The nanobody covers a mixed surface on its target, a PaaI family thioesterase from Burkholderiales: the N-terminal segment, the strand that follows it, one face of a helix with the loop beyond, and the proline-rich C-terminal tail.

The target sequence is: MSTTHAFADHIGLRIVESRPGHSICTVTIAAHHLNPHGVVHGAVLFALADTGMGAAVYPQLRPDQSCTTISAQIGYLAAARAGELRCETSVVRLGRTVAHLESRVMCDGQPVATASGQYAITARPPP

The starting nanobody is: DVQLQASGGGSVQAGGSLRLSCVASQNISSNSFMGWYRQVPGSQRERVALIGPGIIDYAGSVEGRFTISRDNAKNSIYLQMNNLKPEDSAVYYCRAIFSSDYWGQGTQVTVSS

In silico complex, binder last:
């Protein structure tokens, strides 16, 4: 329905902080997040980064603006199996038509992924 | 589809108070951003207050006088407006931001000198 809410709610993803240009998202690891090898699925880590990027950008937008992902890239650094995933996202540059973002995903204080993304800023006038 | 119903507008003398309410037609995720916006004829809508995960933000012109709050159990947000000024006269709209934008119908606030 919203930026990530139906999917985010289903996997237990919570936006715990959202400020202009910054966000923090979390997932508490559960069995349904794990791949057949008992490691958190990369899609869960990507969802944290993607949701975090949206949450960091939205508070900076004017009422007549929206944003859409152009691309996002994630690098997986280490396996995660249990604990809390925490994704911190920052807007690196908010341009007129494109925003650049970076995310880091930690598991209980250890880095498990990094991501970068580009979001288009588009016009969306109120009705 | 989410429908938002804003209410609580009216006429009041300067220095008075009003409380606006906005009720959503279905449960609103705690991951949602919601806000109050206002518009005078001939101008664009401006954001008055925003509430979201870990954020409450106000336009400078209303900070200290207006308070946004959220009751997830009632699928509602509120705007308490104190010490109203003639400059606050506008149509007030509530908004919910999910993957799509949802806007309520406006409620008129008129503040007389």
């Amino acid at each position: 329905m919203s930026t990530t809410h139906a999917f985010a709610d289903h996997i237990g993803l919570r936006i715990v902080e959202s400020r202009p240009g910054h966000s923090i998202c979390t997932v508490t690891i559960a069995a349904h997040h794990l791949n057949p090898h008992g490691v958190v699925h990369g899609a869960v880590l990507f969802a944290l980064a993607d949701t975090g990027m949206g949450a960091a950008v939205y508070p900076q937008l004017r009422p007549d603006q929206s944003c859409t992902t152009i691309s996002a890239q994630i690098g997986y650094l280490a396996a995660a199996r249990a604990g809390e995933l925490r994704c911190e996202t920052s807007v690196v540059r908010l341009g007129r038509t494109v925003a650049h973002l970076e995310s880091r995903v930690m598991c209980d204080g250890q880095p498990v992924a990094t991501a970068s993304g580009q979001y288009a800023i588009t016009a969306r006038p109120p009705p | 589809d989410v429908q938002l119903q804003a209410s609580g507008g009216g006429s009041v003398q300067a220095g008075g108070s009003l409380r606006l309410s906005c009720v959503a037609s279905q449960n609103i995720s705690s991951n949602s951003f919601m806000g109050w916006y206002r518009q005078v004829p001939g101008s664009q809508r401006e954001r008055v207050a925003l509430i979201g995960p870990g954020i409450i933000d106000y336009a400078g012109s209303v900070e200290g006088r207006f308070t946004i709050s959220r009751d997830n159990a009632k699928n509602s947000i509120y705007l308490q407006m104190n010490n109203l000024k003639p400059e606050d006269s506008a149509v007030y709209y509530c908004r919910a931001i999910f993957s799509s934008d949802y806007w309520g119908q406006g409620t008129q606030v008129t503040v007389s000198s």

All structures and binding outcomes here are computed predictions, not experimental measurements. Residues are numbered sequentially along each chain, not by an antibody scheme.

At the outset, the binder's CDR1 lies against target H5, D9 and I15, and its CDR2 runs beside the strand at target S18. CDR3 reaches target H5 and Y58, while framework residues meet target P63, P126 and P127. Each mutant is compared with its parent, the best design up to that point.

After N31G in CDR1, the binder is predicted to bind far more loosely. The parent's asparagine packs against target H5 and I15 and hydrogen-bonds to the backbone of L13 and I15. With glycine, the model cannot place the binder reliably. An amide is a natural partner for exposed backbone, so removing it probably takes away an anchor.

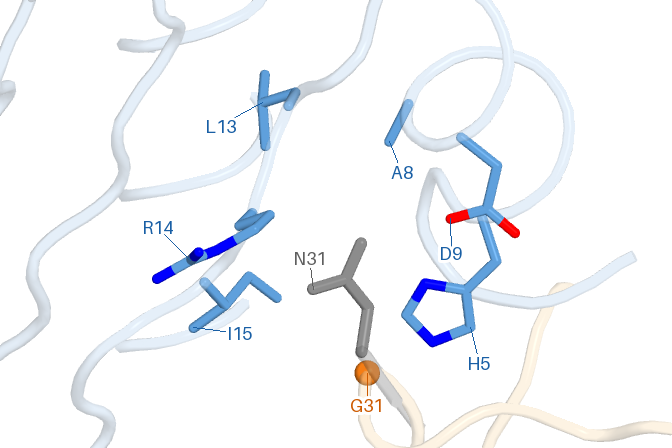
N31G laid onto the parent's pose near target H5, L13 and I15, with the old side chain gray, the new one orange and target residues blue. Here and below, any dashes link polar atoms that lie close in one sampled model; some don't hold up in repeat predictions, and the text doesn't count them.

The binder is changed by I55Y in CDR2, and the predicted result is stronger binding. Isoleucine rests on target S18 and P59. Tyrosine keeps S18 and trades P59 for R19 and P20, while the binder's P53 also settles against S18. A flat ring suits proline and the aliphatic stem of arginine, which may explain the gain. This mutant becomes the parent.

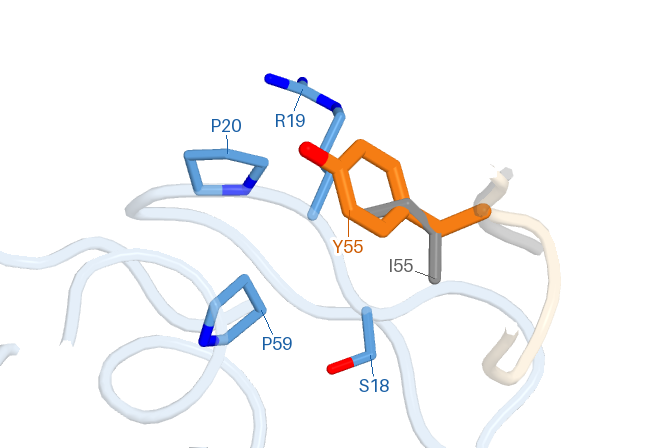
I55Y with target S18, R19, P20 and P59.

Against that parent, G54Q in CDR2 is predicted to make a poorer binder. Glycine only grazes target V16 and E17, and glutamine does no more, so the contacts do not explain the loss. Perhaps the turn needs glycine's backbone freedom. The glycine stays.

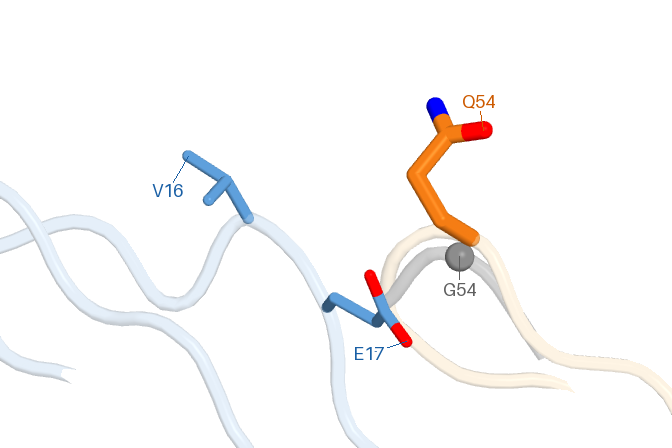
G54Q beside target V16 and E17.

In simulations of the complex, the R95L mutant is predicted to bind much less favorably than the parent. This arginine, at the base of CDR3, hydrogen-bonds to the backbone of target P63. Leucine cannot do that, and no dependable pose emerges. The missing bond need not be the cause, since a long polar side chain here could also support the shape of the loop.

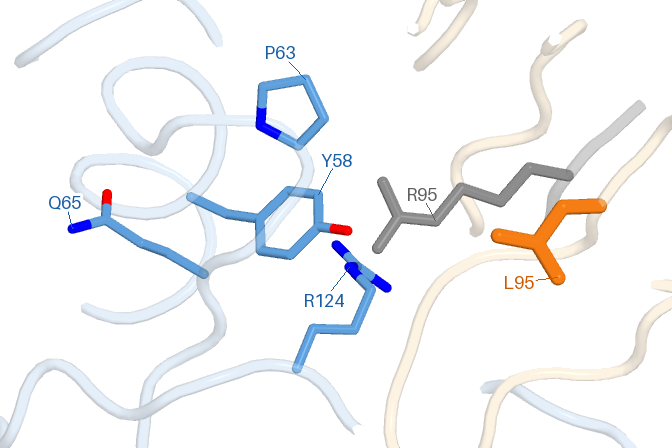
R95L with target Y58, P63, Q65 and R124.

After Y55W in CDR2 and F98Y in CDR3, the binder is expected to bind about as before. Tryptophan keeps target R19 and P20 but exchanges S18 for P59. At binder position 98, phenylalanine packs on target H5, whereas tyrosine also reaches A55 and hydrogen-bonds to the backbone of T51. The binder's N31 gains a bond to target D9 as well. Both aromatic swaps may be tolerated, or their effects may cancel. Neither is kept.

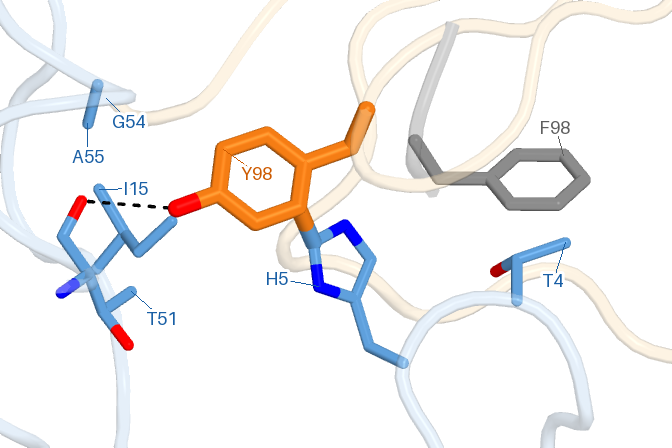
F98Y among target H5, I15, T51 and A55.

The binder is changed by N31M and S32K together in CDR1, and the expected consequence is severe impairment. No reliable pose is found. Methionine cannot reproduce the asparagine's hydrogen bonds to the backbone of target L13 and I15, and lysine brings a long, charged chain to where serine only brushes T4 and H5. The loss of the amide fits the N31G result, but either change could be responsible.

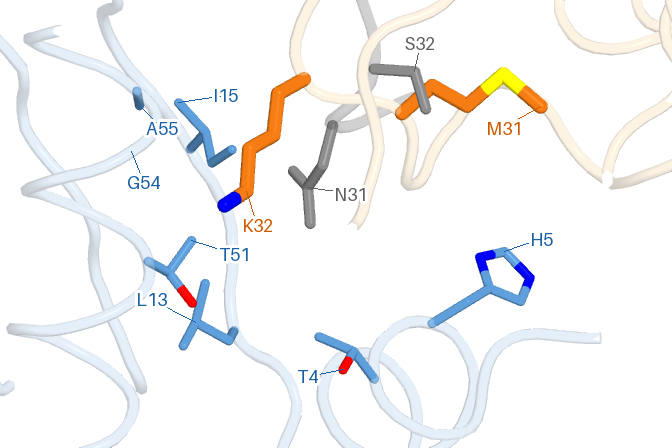
N31M and S32K near target T4, H5, L13 and I15.

Against the parent, S32H alone is predicted to give a much poorer binder. The serine's light touch on target T4 and H5 gives way to a complex the model cannot settle. A CDR1 position can evidently matter while contributing little contact; a rigid, polar ring may fit badly so close to the target's N-terminus.

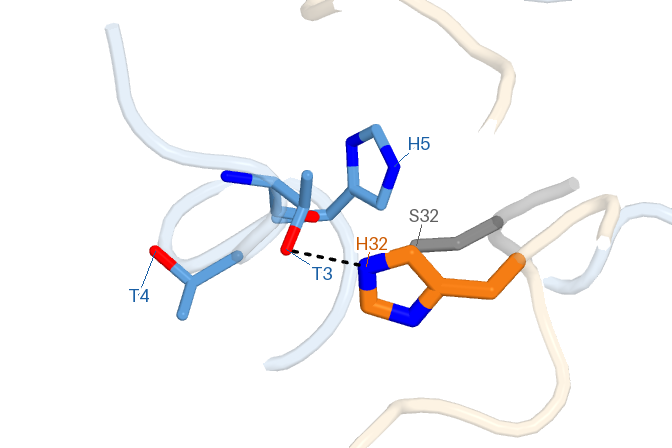
S32H beside target T3, T4 and H5.

In simulations, the CDR2 mutant carrying P53Y and G54W is predicted to bind far less favorably than the parent. The proline packs on target I15 and S18 and makes a main-chain hydrogen bond with S18, while the glycine skims V16 and E17. With both replaced, the pose is uncertain. Large rings could crowd the target strand or distort the turn, though their effects cannot be separated.

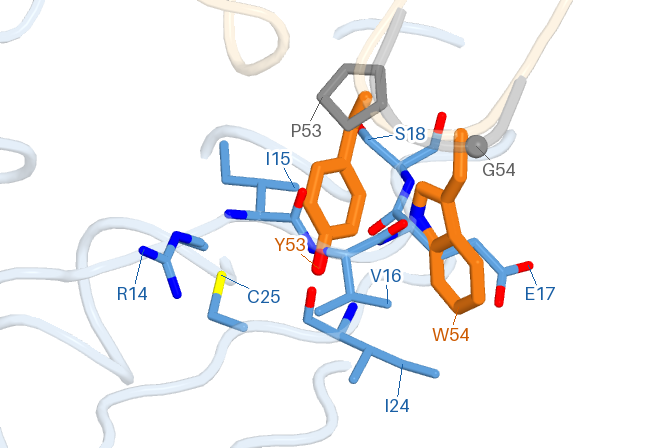
P53Y and G54W laid onto the parent's pose along target I15, V16, E17 and S18.

After S32L in CDR1 and G52A in CDR2, the binder is predicted to bind tighter. Leucine packs properly against target T4 and H5, which serine hardly reached. Alanine just touches target S18, where glycine had no lasting contact, and the binder's N31 gains a hydrogen bond to target H5. A nonpolar, adaptable side chain may fill the space at position 32 better than histidine, but the credit belongs to the pair. Both changes pass into the new parent.

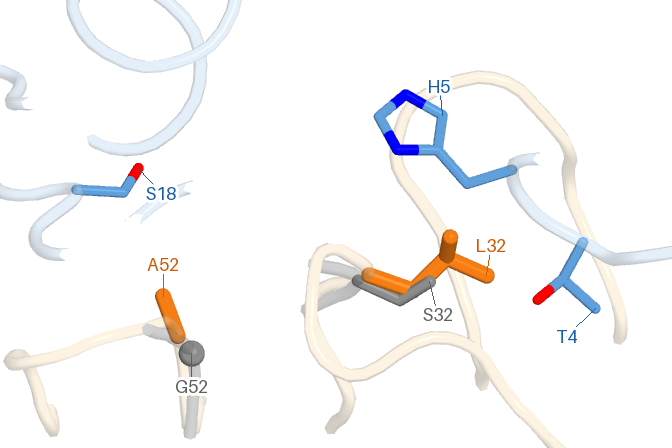
S32L and G52A with target T4, H5 and S18.

The binder is changed by N31P, and the model predicts weaker binding. The asparagine by now packs on target H5, R14 and I15 and hydrogen-bonds to H5 and to the backbone of L13 and I15. Proline holds none of these, and the pose shifts. Binder residues L32, A52 and W103 find new packing on target A55, S18 and P63, respectively. However, binder S29 and L32 let go of target T4, and binder F33 leaves S18. Again the amide seems to hold CDR1 in register.

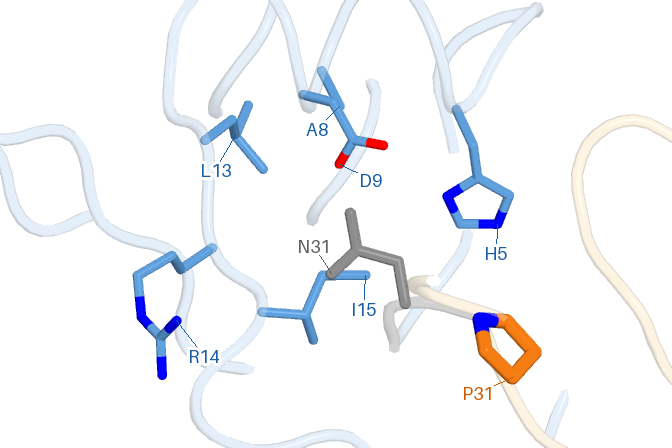
N31P near target H5, L13, R14 and I15.

Against the parent, S29G in CDR1 is predicted to leave a poorer binder. Serine packs on target H5, hydrogen-bonds to D9 and makes a backbone hydrogen bond to T4. Glycine merely brushes target S2, and the binder's N31 loses its bond to H5. New packing of binder F33 on target A55 apparently cannot make up for a less well-held loop.

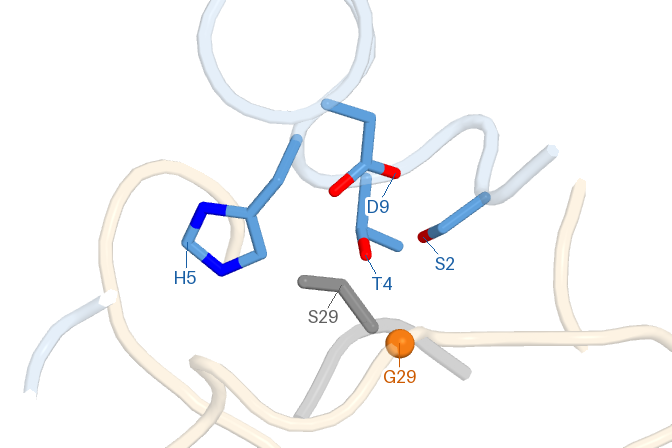
S29G with target S2, T4, H5 and D9.

In simulations, the S29E mutant is predicted to bind much less favorably than the parent. The serine's contacts with target T4, H5 and D9 disappear, and a carboxylate now sits close to the like-charged D9. The binder's N31 also loses its hold on target H5 and R14. Repulsion, added to the lost bonds, plausibly explains why the penalty exceeds that for glycine.

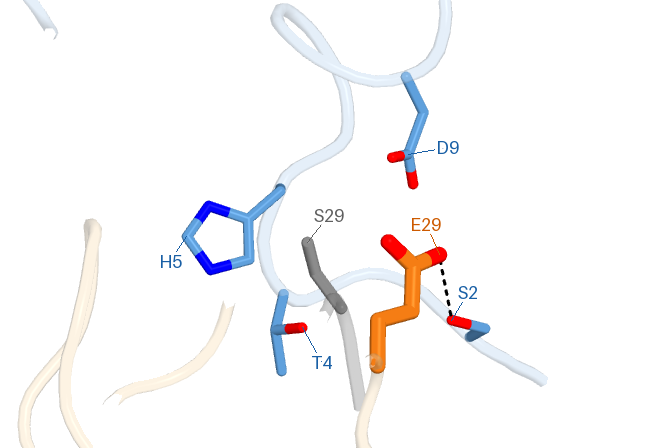
S29E beside target T4, H5 and D9.

After S29H, the binder is expected to bind more loosely. Histidine preserves both the packing on target H5 and the hydrogen bond to D9, but the backbone bond to T4 goes, as does the packing of binder Y102 on T4. Satisfying D9 therefore seems insufficient. Serine is probably small enough to do so while keeping the main chain close to T4, and it stays.

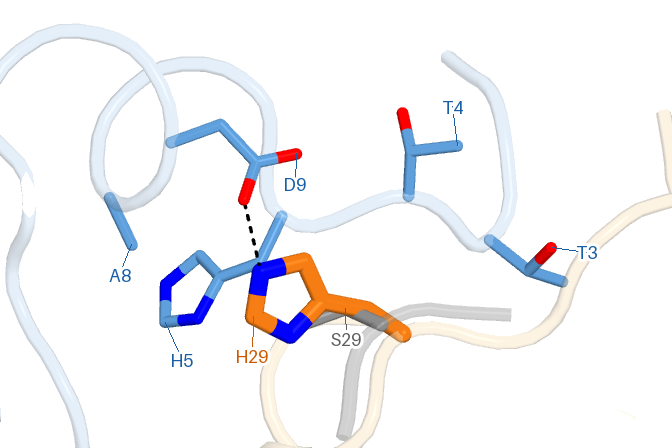
S29H with target T4, H5, A8 and D9.

The binder is changed by P53R in CDR2, and predicted binding falls sharply. In this parent the proline packs on target I15 and E17. Arginine packs on I15 and V16 and retains the main-chain bond with S18, but brings its positive charge near target R14. That repulsion is a likely cost, perhaps along with losing proline's constraint on the turn.

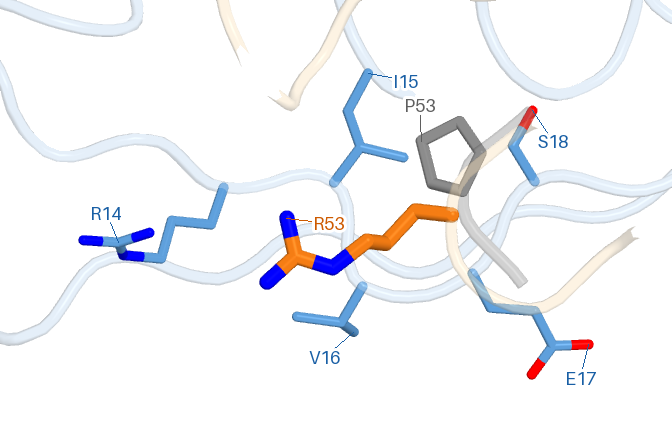
P53R along target R14, I15, V16, E17 and S18.

Against the parent, P53Q in CDR2 with F98E in CDR3 is predicted to give a far poorer binder. The model finds no trustworthy pose. Proline's fit against the target strand is given up, and so is a phenylalanine that in this parent nestles among target H5, I15, T51, G54, A55 and Y58. Burying a carboxylate in that largely nonpolar pocket should be costly, although the glutamine may share the blame.

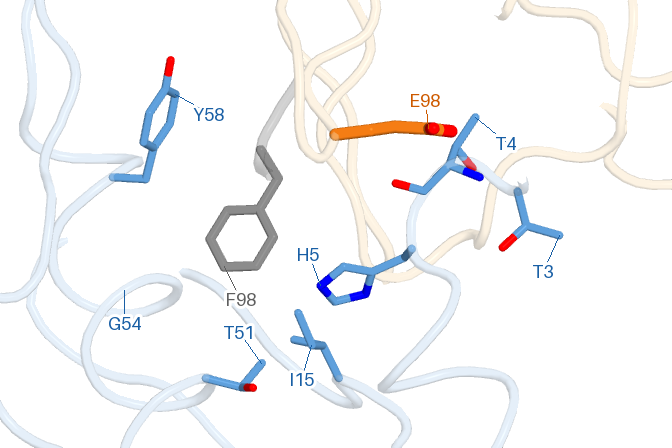
F98E laid onto the parent's pose among target H5, I15, T51, G54 and Y58.

In simulations, the CDR3 mutant I97F is predicted to bind more favorably than the parent. Both side chains pack on target Y58, but phenylalanine offers it an aromatic partner. The binder's F98 gains a backbone hydrogen bond to Y58, and its W103 now packs on target P63, suggesting that the loop seats better. Binder R95 loses its bond to the P63 backbone, so that bond alone is unlikely to explain the R95L result. The change is kept.

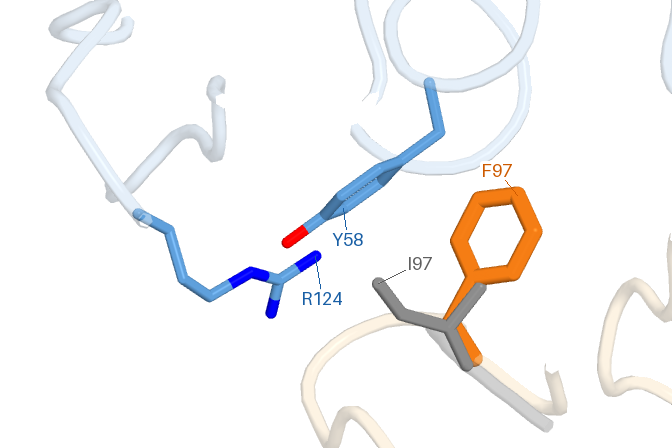
I97F with target Y58 and R124.

This mutant is the best design overall, carrying S32L, G52A, I55Y and I97F. It is predicted to bind far better than the starting nanobody, and its modelled interface is well defined.

Its sequence is: DVQLQASGGGSVQAGGSLRLSCVASQNISSNLFMGWYRQVPGSQRERVALIAPGYIDYAGSVEGRFTISRDNAKNSIYLQMNNLKPEDSAVYYCRAFFSSDYWGQGTQVTVSS

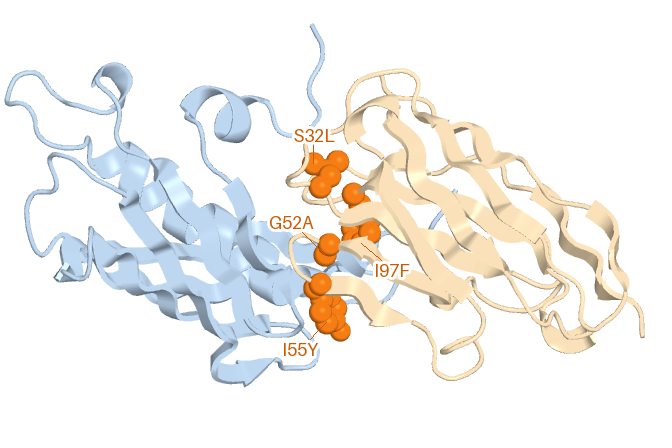
The final complex, with the target pale blue, the binder pale orange and side chains that differ from the start as orange spheres.

For this target, the predictions favor compact hydrogen-bonding side chains in CDR1: serine at binder position 29 for target T4, H5 and D9, and asparagine at 31 for the exposed backbone of L13 and I15. They favor leucine at 32 against target T4 and H5, tested only together with alanine at 52. In CDR2 they favor proline and glycine at 53 and 54 beside the strand, followed by tyrosine at 55 over target R19 and P20. CDR3 does best with aromatics, F97 against target Y58 and F98 in the pocket between H5 and the helix, and with arginine retained at 95, even though it ends up near target R124.

The modelled interface also rests on binder positions that were never varied. F33 lies on target S18, Y58 and P59, Y102 touches target T4, and D101 forms a salt bridge with target R124. Binder Y37, R45 and W103 together cover target P63, P126 and P127.

The predictions argue against an acid near target D9, a base near target R14, histidine at binder position 32 and any loss of the amide at 31. More tentatively, they disfavor bulk in the CDR2 turn and charge in the pocket that holds the binder's F98.